# Minibinder variants against a metal-dependent transcriptional regulator

The target is a metal-dependent transcriptional regulator.

Target sequence: MKIRQSAEDYLETILVLSQKKPMIRSIDVVNELGFSKPSVSIAMKNLRENGYISMDREGYITLKPAGREIAEMIYERHIFLSDMLVSLGVDRKTALEDACRIEHVISAESFEAMKRHIQEQREKAGNTGREKQEGQP

Starting binder sequence: QELSNDEQMEQEFARIYEEAQRKAASESGEEARAALEGIEAFLRLWGRFQKYLARRRAARRARQ

The predicted pose of the binder on its target:
Amino acid sequence: MKIRQSAEDYLETILVLSQKKPMIRSIDVVNELGFSKPSVSIAMKNLRENGYISMDREGYITLKPAGREIAEMIYERHIFLSDMLVSLGVDRKTALEDACRIEHVISAESFEAMKRHIQEQREKAGNTGREKQEGQP
Amino acid sequence: QELSNDEQMEQEFARIYEEAQRKAASESGEEARAALEGIEAFLRLWGRFQKYLARRRAARRARQ
Repeated sequence: MKIRQSAEDYLETILVLSQKKPMIRSIDVVNELGFSKPSVSIAMKNLRENGYISMDREGYITLKPAGREIAEMIYERHIFLSDMLVSLGVDRKTALEDACRIEHVISAESFEAMKRHIQEQREKAGNTGREKQEGQP
Repeated sequence: QELSNDEQMEQEFARIYEEAQRKAASESGEEARAALEGIEAFLRLWGRFQKYLARRRAARRARQ
């Protein structure tokens, strides 16, 4: 089985679902992503075999530390990109979809560079927008 | 300091676009489609950033 970008998408989805529900199964992943049950089953088997998730006897999914680390990294990137798009005037639904698509073509190095520039711009705008007088004439 | 923060960001966007085009050209099937969709989304982001920059320049001129 070929490791694809979708493996990261599955890990992120498991993380997000675990924030909404105390316990999740592969059917929750199917419903969230809208993929076929066989495709999701293959992906879960791959993630389990690679040590990213565990499944108990009842089929409940837990992120292992390695899987959680990847999921949190991708989630942070996704949220940052979508928030940036919203701040630039893109509606929230479109921003989430576009962030997911952009992740397919952006490197970690490029993401960090964009993040740094945007944070610098927000710090400047925040300082300018806060007109608290402190010893000003 | 030859390039401002905004100019450096524009250069980074251009670099990402070139990488994305190479990725789309080197792949086939579903991977090529995903890369093309990523390029389209990235161009929307880049266009929005350019509008943001234009508004900042206009705001600076208005304050002078």

All structures and outcomes here are computed predictions, and no binding has been measured.

## 1. I16W and E30D

Together, I16W and E30D greatly weaken predicted binding, so the starting binder remains the template, the best design so far. Binder I16, on helix 1, rests against target I106 and S110, while E30, on helix 2, has no consistent partner. The mutant cannot be placed reliably on the target. Tryptophan may be too bulky for the space that isoleucine fills, although its effect cannot be separated from that of E30D.

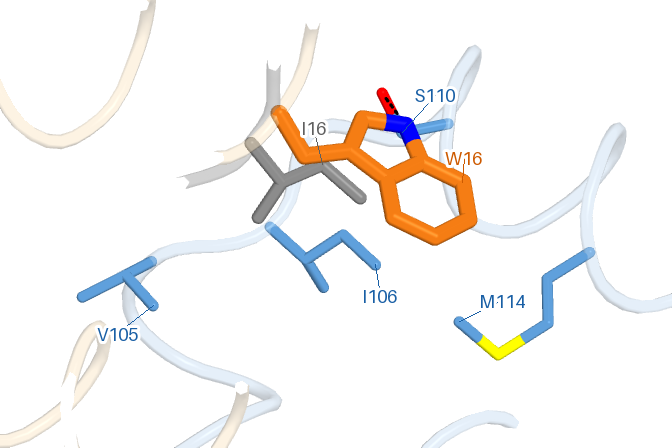
I16W, with the old side chain in gray, the new one in orange, and target V105, I106, S110 and M114 in blue. Throughout, dashed lines are the polar contacts of just the one model drawn; the text counts only contacts that most of the models share.

## 2. R44Y

Applied to the template, R44Y is predicted to be highly detrimental to binding. Binder R44, on helix 2, forms a salt bridge with target D98 while lying near the like charge of target R101. With tyrosine there, no dependable binding mode emerges. The salt bridge is probably worth more than any relief from repulsion, and the template keeps R44.

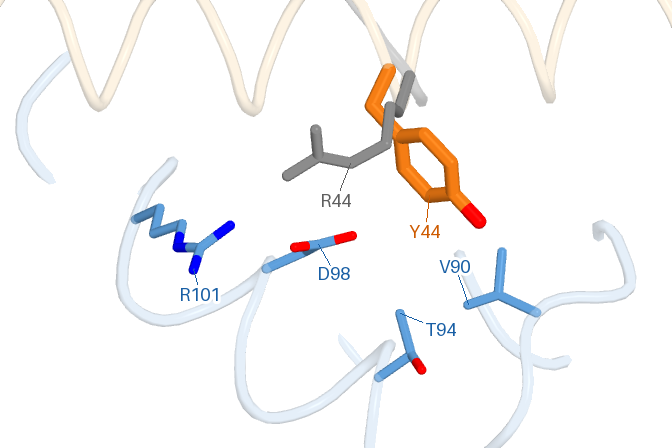
R44Y beside target V90, T94, D98 and R101.

## 3. G38A

With G38A, the binder is expected to hold the target far less firmly. Binder G38, on helix 2, only grazes target R101, I102 and V105, and adding a methyl group leaves the binder's position uncertain. Having no side chain may be what lets the helix approach this surface closely. Glycine stays.

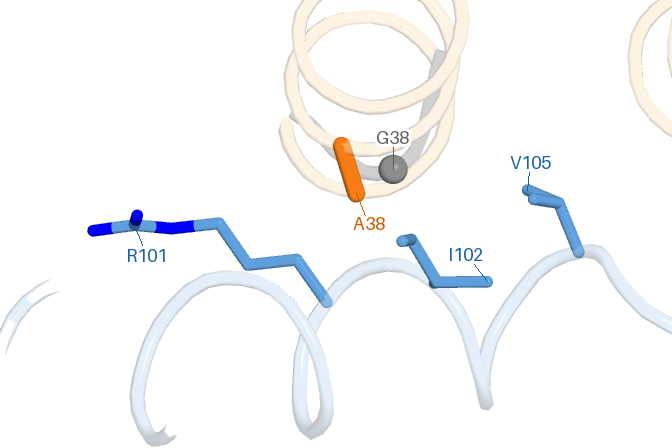
G38A laid onto the template's pose, with target R101, I102 and V105.

## 4. E10D

E10D leaves predicted binding essentially unchanged. Neither glutamate nor aspartate at this helix 1 position makes a lasting contact with the target, and the charge is conserved, which plausibly explains why the shorter side chain matters so little. The mutation is not carried forward.

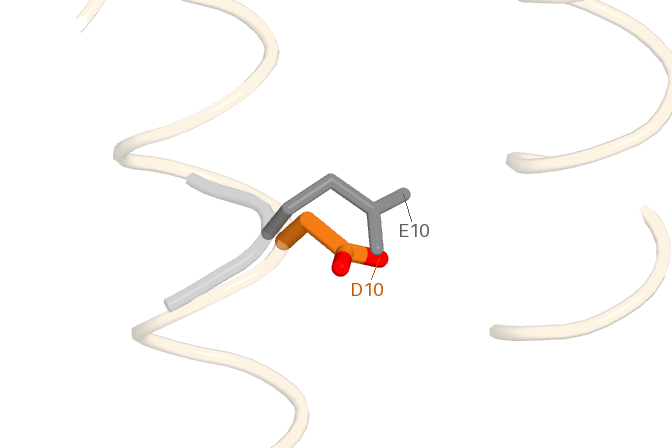
E10D, with no target residue near enough to be drawn.

## 5. E37I

In this binder, E37I is predicted to be detrimental to binding. Binder E37, on helix 2, makes only glancing contact with target R101, yet the isoleucine variant has no well-defined placement. Glutamate may offer a loose attraction to the arginine that a hydrophobic side chain cannot. The template is unchanged.

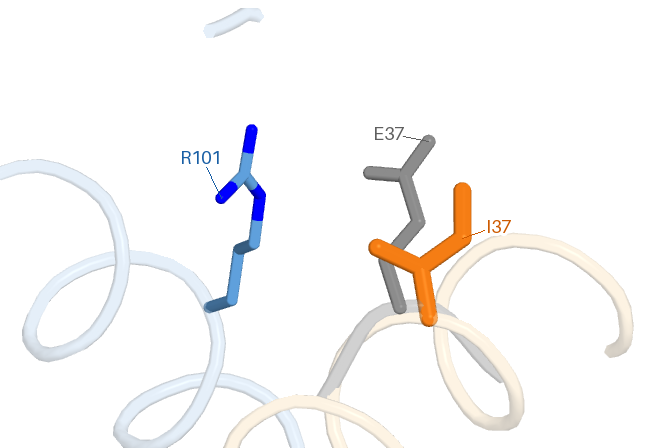
E37I next to target R101.

## 6. A34E

With A34E, the modelled binder holds the target more firmly, and this design becomes the template. Binder A34, on helix 2, brushes target H104, whereas the glutamate brushes target K2. Elsewhere, binder N5 loses its hydrogen bond to target H117. An acidic side chain may suit the nearby lysine, but so light a contact does not fully explain the gain.

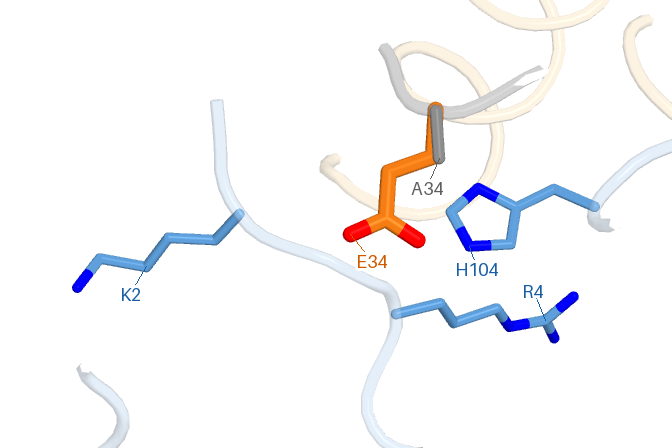
A34E with target K2, R4 and H104.

## 7. E27H and L45V

The pair E27H and L45V sharply weakens predicted binding and is not kept. Binder E27 lies in the loop between the helices with no regular target contact, while L45, on helix 2, nestles among target M84, L85 and I102. The variant cannot be positioned with confidence. Valine is shorter and less favorable in a helix, so it may underfill this hydrophobic patch, but the loop mutation could also be responsible.

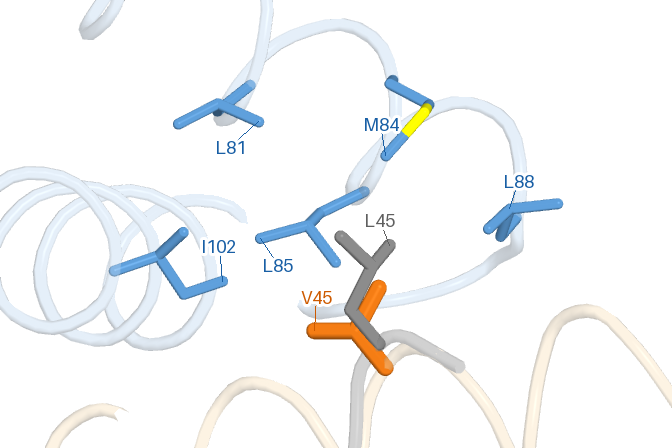
L45V among target L81, M84, L85, L88 and I102.

## 8. L45A and F49L

Applied together, L45A and F49L are predicted to be very harmful to binding. Alanine removes most of the side chain that meets target M84, L85 and I102. Binder F49, a turn further along helix 2, only skims target L88 before the change. No reliable complex results. Lost hydrophobic packing at position 45 seems the likelier cause, though neither mutation is tested alone, and neither is retained.

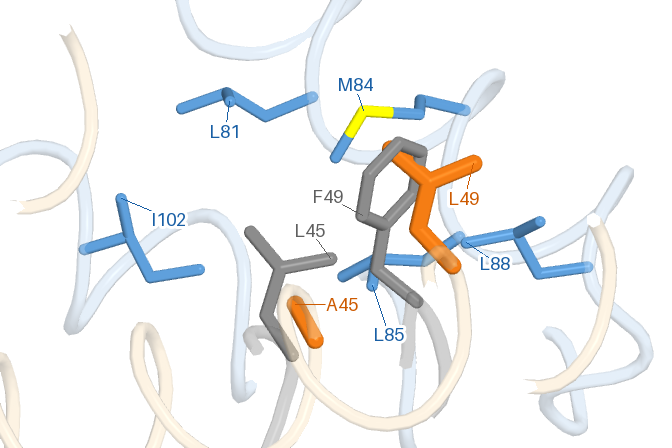
L45A and F49L with target L81, M84, L85, L88 and I102.

## 9. R48Y and Y52D

With R48Y and Y52D, the binder is predicted to grip the target more firmly, and both join A34E in the template. On helix 2, binder R48 lies against target L88 and V90; tyrosine keeps those contacts and also reaches target L85. Binder position 52 touches target L88 as either tyrosine or aspartate. An aromatic ring plausibly suits this nonpolar surface better than a charged arginine, but the gain belongs to the pair.

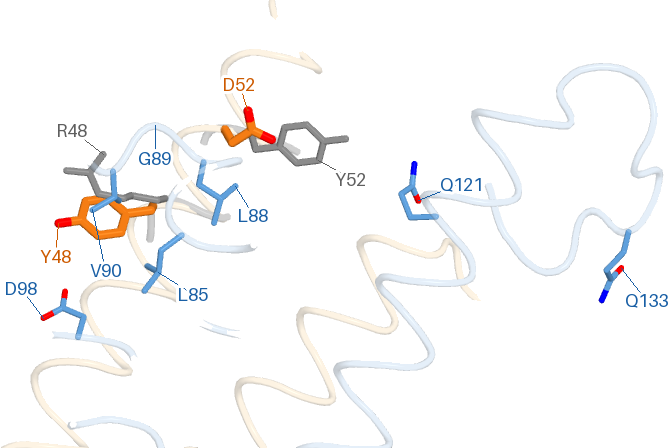
R48Y and Y52D near target L85, L88, V90 and Q121.

## 10. A20L and E34N

A20L and E34N together strengthen predicted binding, and the template takes up both. Binder position 20, on helix 1, contacts target V105 before and after, with leucine offering more hydrophobic surface. Binder E34 sits against target H104 in the preceding template, while N34 sits against target Q5.

The interface also shifts elsewhere. Binder E19 gains a hydrogen bond to target S107, binder F42 replaces F13 against target M114, and binder Q8 loses a hydrogen bond to target H117. Fuller packing around V105 may contribute, but neither mutation can be credited alone.

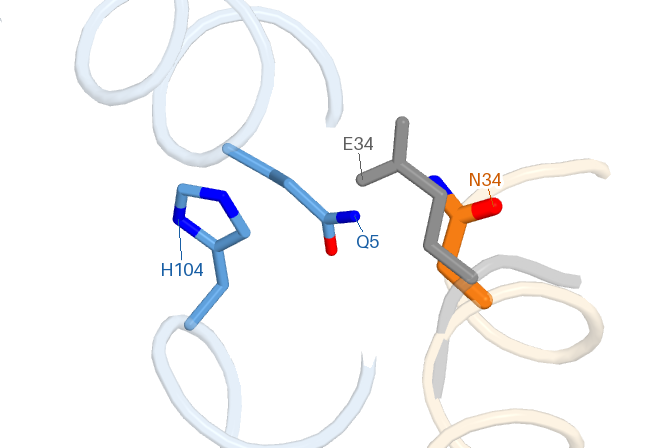
E34N with target Q5 and H104.

## 11. G38A

Applied to the updated template, G38A is predicted to be detrimental to binding. This time the complex remains defined: the alanine presses on target V105, where glycine only lightly meets target R101, I102 and V105. Binder F42, however, loses contact with target M114. The penalty is smaller than in design 3, but both results suggest that a methyl group here disturbs the seating of helix 2. The template keeps G38.

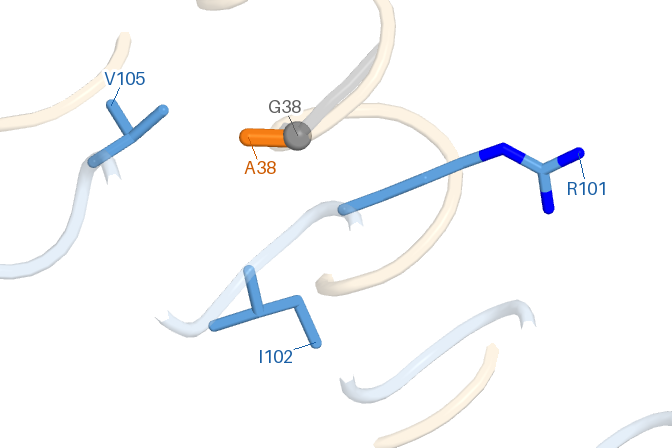
G38A facing target R101, I102 and V105.

## 12. R15Q and A41R

With R15Q and A41R, the computed hold on the target is much weaker, and neither is kept. Binder R15, on helix 1, hydrogen-bonds to target S110, and binder A41, on helix 2, fits against target D98, R101 and I102. The mutant's placement is unreliable. Arginine at 41 probably crowds a tight site and brings positive charge close to R101, although disturbing the R15 hydrogen bond may also matter.

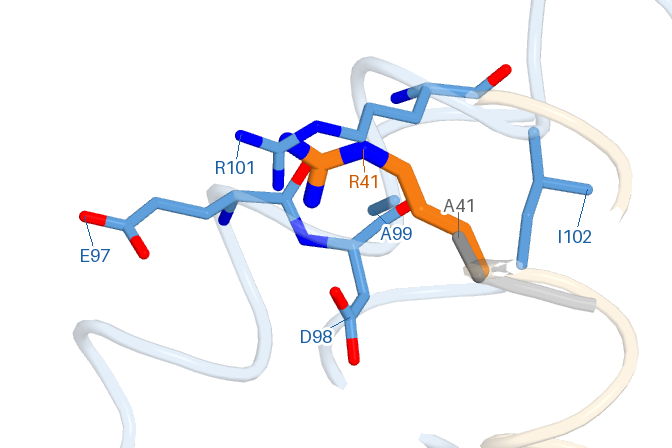
A41R overlaid on the template's pose, with target E97, D98, A99, R101 and I102.

## 13. F42L

F42L greatly weakens predicted binding. Binder F42, on helix 2, leans on target M114, and with leucine the binder has no clear position on the target. Since leucine is also hydrophobic, the size or shape of the ring appears to matter, perhaps for reaching the methionine or for bracing the binder's own helices. Phenylalanine stays.

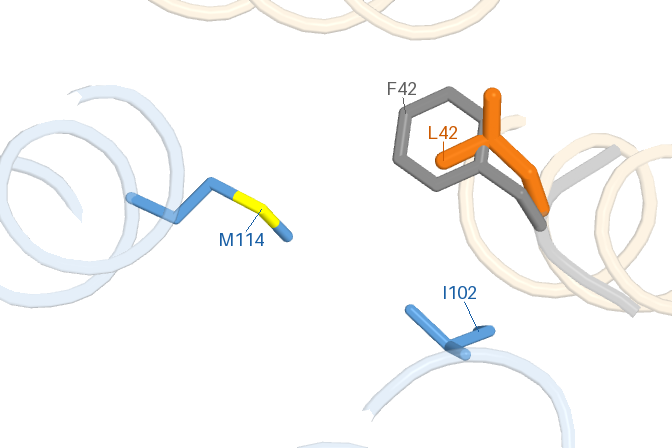
F42L beside target I102 and M114.

## 14. E27L and L45Y

In combination, E27L and L45Y are predicted to be strongly detrimental, so the template stands. Binder E27 has no stable target partner, whereas L45 meets target M84, L85 and I102. No trustworthy arrangement emerges for the mutant. Tyrosine may be too large and polar for this patch. Alongside the valine and alanine variants, this suggests that leucine is a close fit, though each comes with a second mutation.

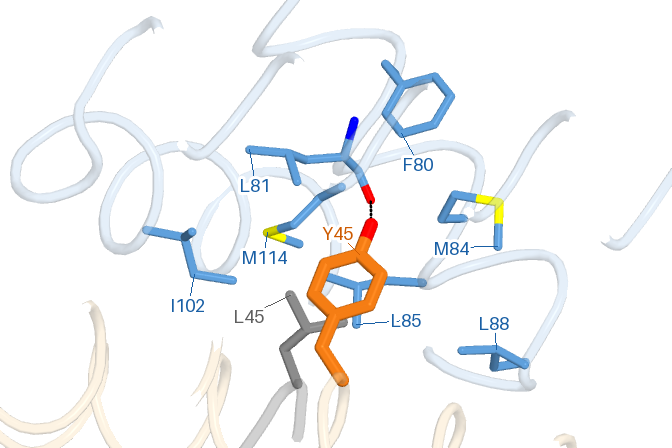
L45Y among target L81, M84, L85, L88, I102 and M114.

## 15. E27N

With E27N alone, the binder is expected to hold the target much less firmly, and E27 is retained. Neither loop residue makes a persistent target contact, but binder I16 loses its packing against target I106. The local contacts do not explain so large a loss; an effect on loop shape or overall charge is possible. The result also means that the losses in designs 7 and 14 cannot be assigned to position 45 alone.

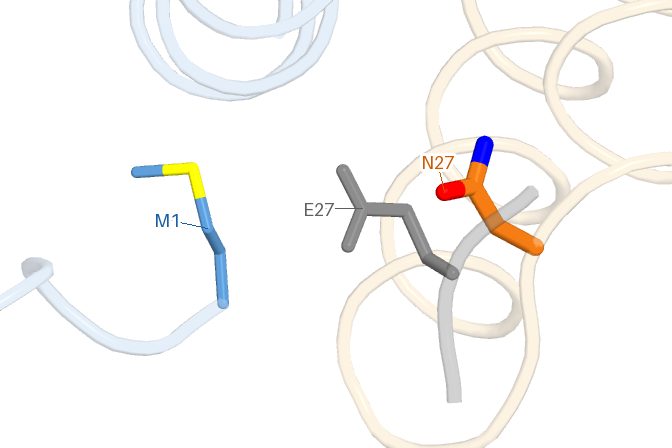
E27N with target M1.

## 16. E2S and E12K

E2S with E12K markedly weakens predicted binding, and the pair is dropped. Both lie on helix 1, where position 2 has no steady partner in either form. Binder E12 contacts target H117, and lysine contacts both A113 and H117. Binder N5 gains a backbone hydrogen bond with target H117, while binder F42 parts from target M114. The added contacts do not account for the outcome. The loss at M114 or the shift toward positive charge may outweigh them.

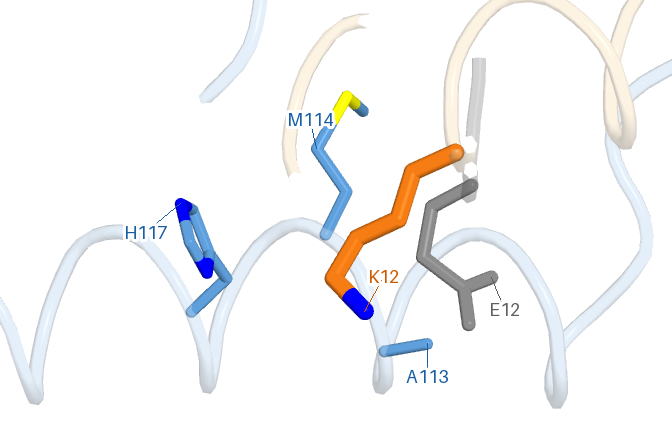
E12K near target A113, M114 and H117.

## 17. E12R and Y48A

Applied to the template, E12R and Y48A are predicted to be severely detrimental, and neither is adopted. Arginine at binder position 12 touches target A113 in place of H117. Alanine at 48 keeps target L88 but no longer reaches L85 or V90. Binder Q8 also loses target H117, and binder F13 takes over from F42 at target M114. Reduced hydrophobic coverage is a plausible cause, as is the charge reversal at position 12 that this design shares with design 16.

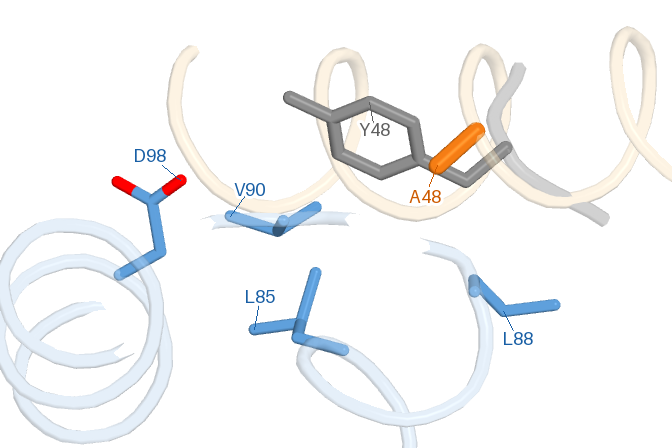
Y48A with target L85, L88, V90 and D98.

## 18. Q8R and R56Y

With Q8R and R56Y, the modelled binder holds the target far less firmly, and the template is unchanged. Binder Q8, on helix 1, rests on target H117, while R56, on helix 2, has only marginal contact with target Q121. The variant has no convincing bound arrangement. Arginine may fit poorly beside the histidine, but the two effects cannot be separated.

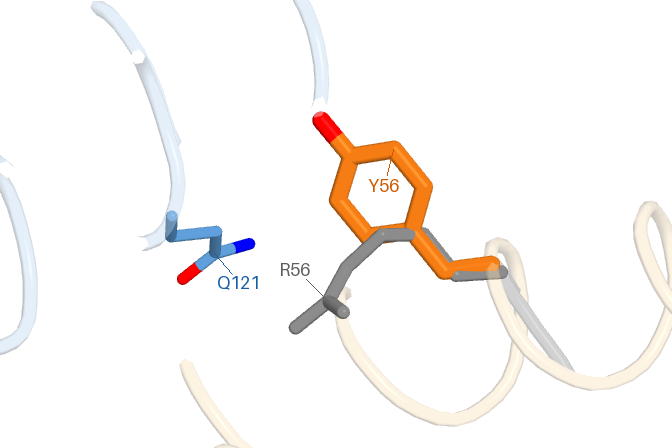
R56Y superimposed on the template's pose, with target Q121.

## Best design and what the predictions favor

Design 10 is the best overall. It carries A20L, A34N (by way of A34E), R48Y and Y52D, and is predicted to bind far better than the starting binder, with a confidently modelled interface.

Final binder sequence: QELSNDEQMEQEFARIYEELQRKAASESGEEARNALEGIEAFLRLWGYFQKDLARRRAARRARQ

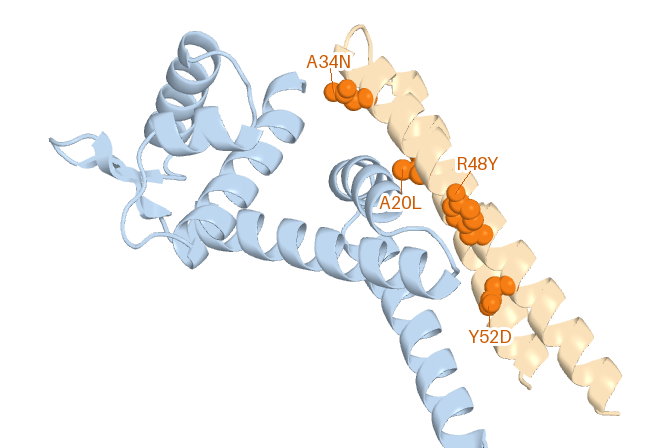
The whole final complex, with the target in pale blue, the binder in pale orange, and side chains that differ from the start as orange spheres.

The predictions favor a hydrophobic center on helix 2: binder L45 against target M84, L85 and I102, an aromatic F42 against M114, and Y48 across L85, L88 and V90, with D52 beside L88. Where this helix passes target R101 and I102, they favor small residues, glycine at 38 and probably alanine at 41, along with an arginine at 44 to pair with target D98. Binder position 34 accepts a polar side chain, here asparagine against target Q5.

On helix 1, the favored design sets nonpolar M9, F13, I16 and L20 against target M114, M84, I106 and V105, respectively. Polar residues border them: binder R15 and E19 hydrogen-bond to target S110, E19 also to S107, and N5 to E120, while binder Q8 and E12 lie against target H117.

Single mutations argue against enlarging binder G38, replacing F42 with leucine, or removing the charges of R44, E37 and E27, even though the last two make little or no target contact. Paired mutations argue, less conclusively, against resizing L45, trimming Y48, adding bulk at 16 or 41, and placing positive charge at 8 or 12.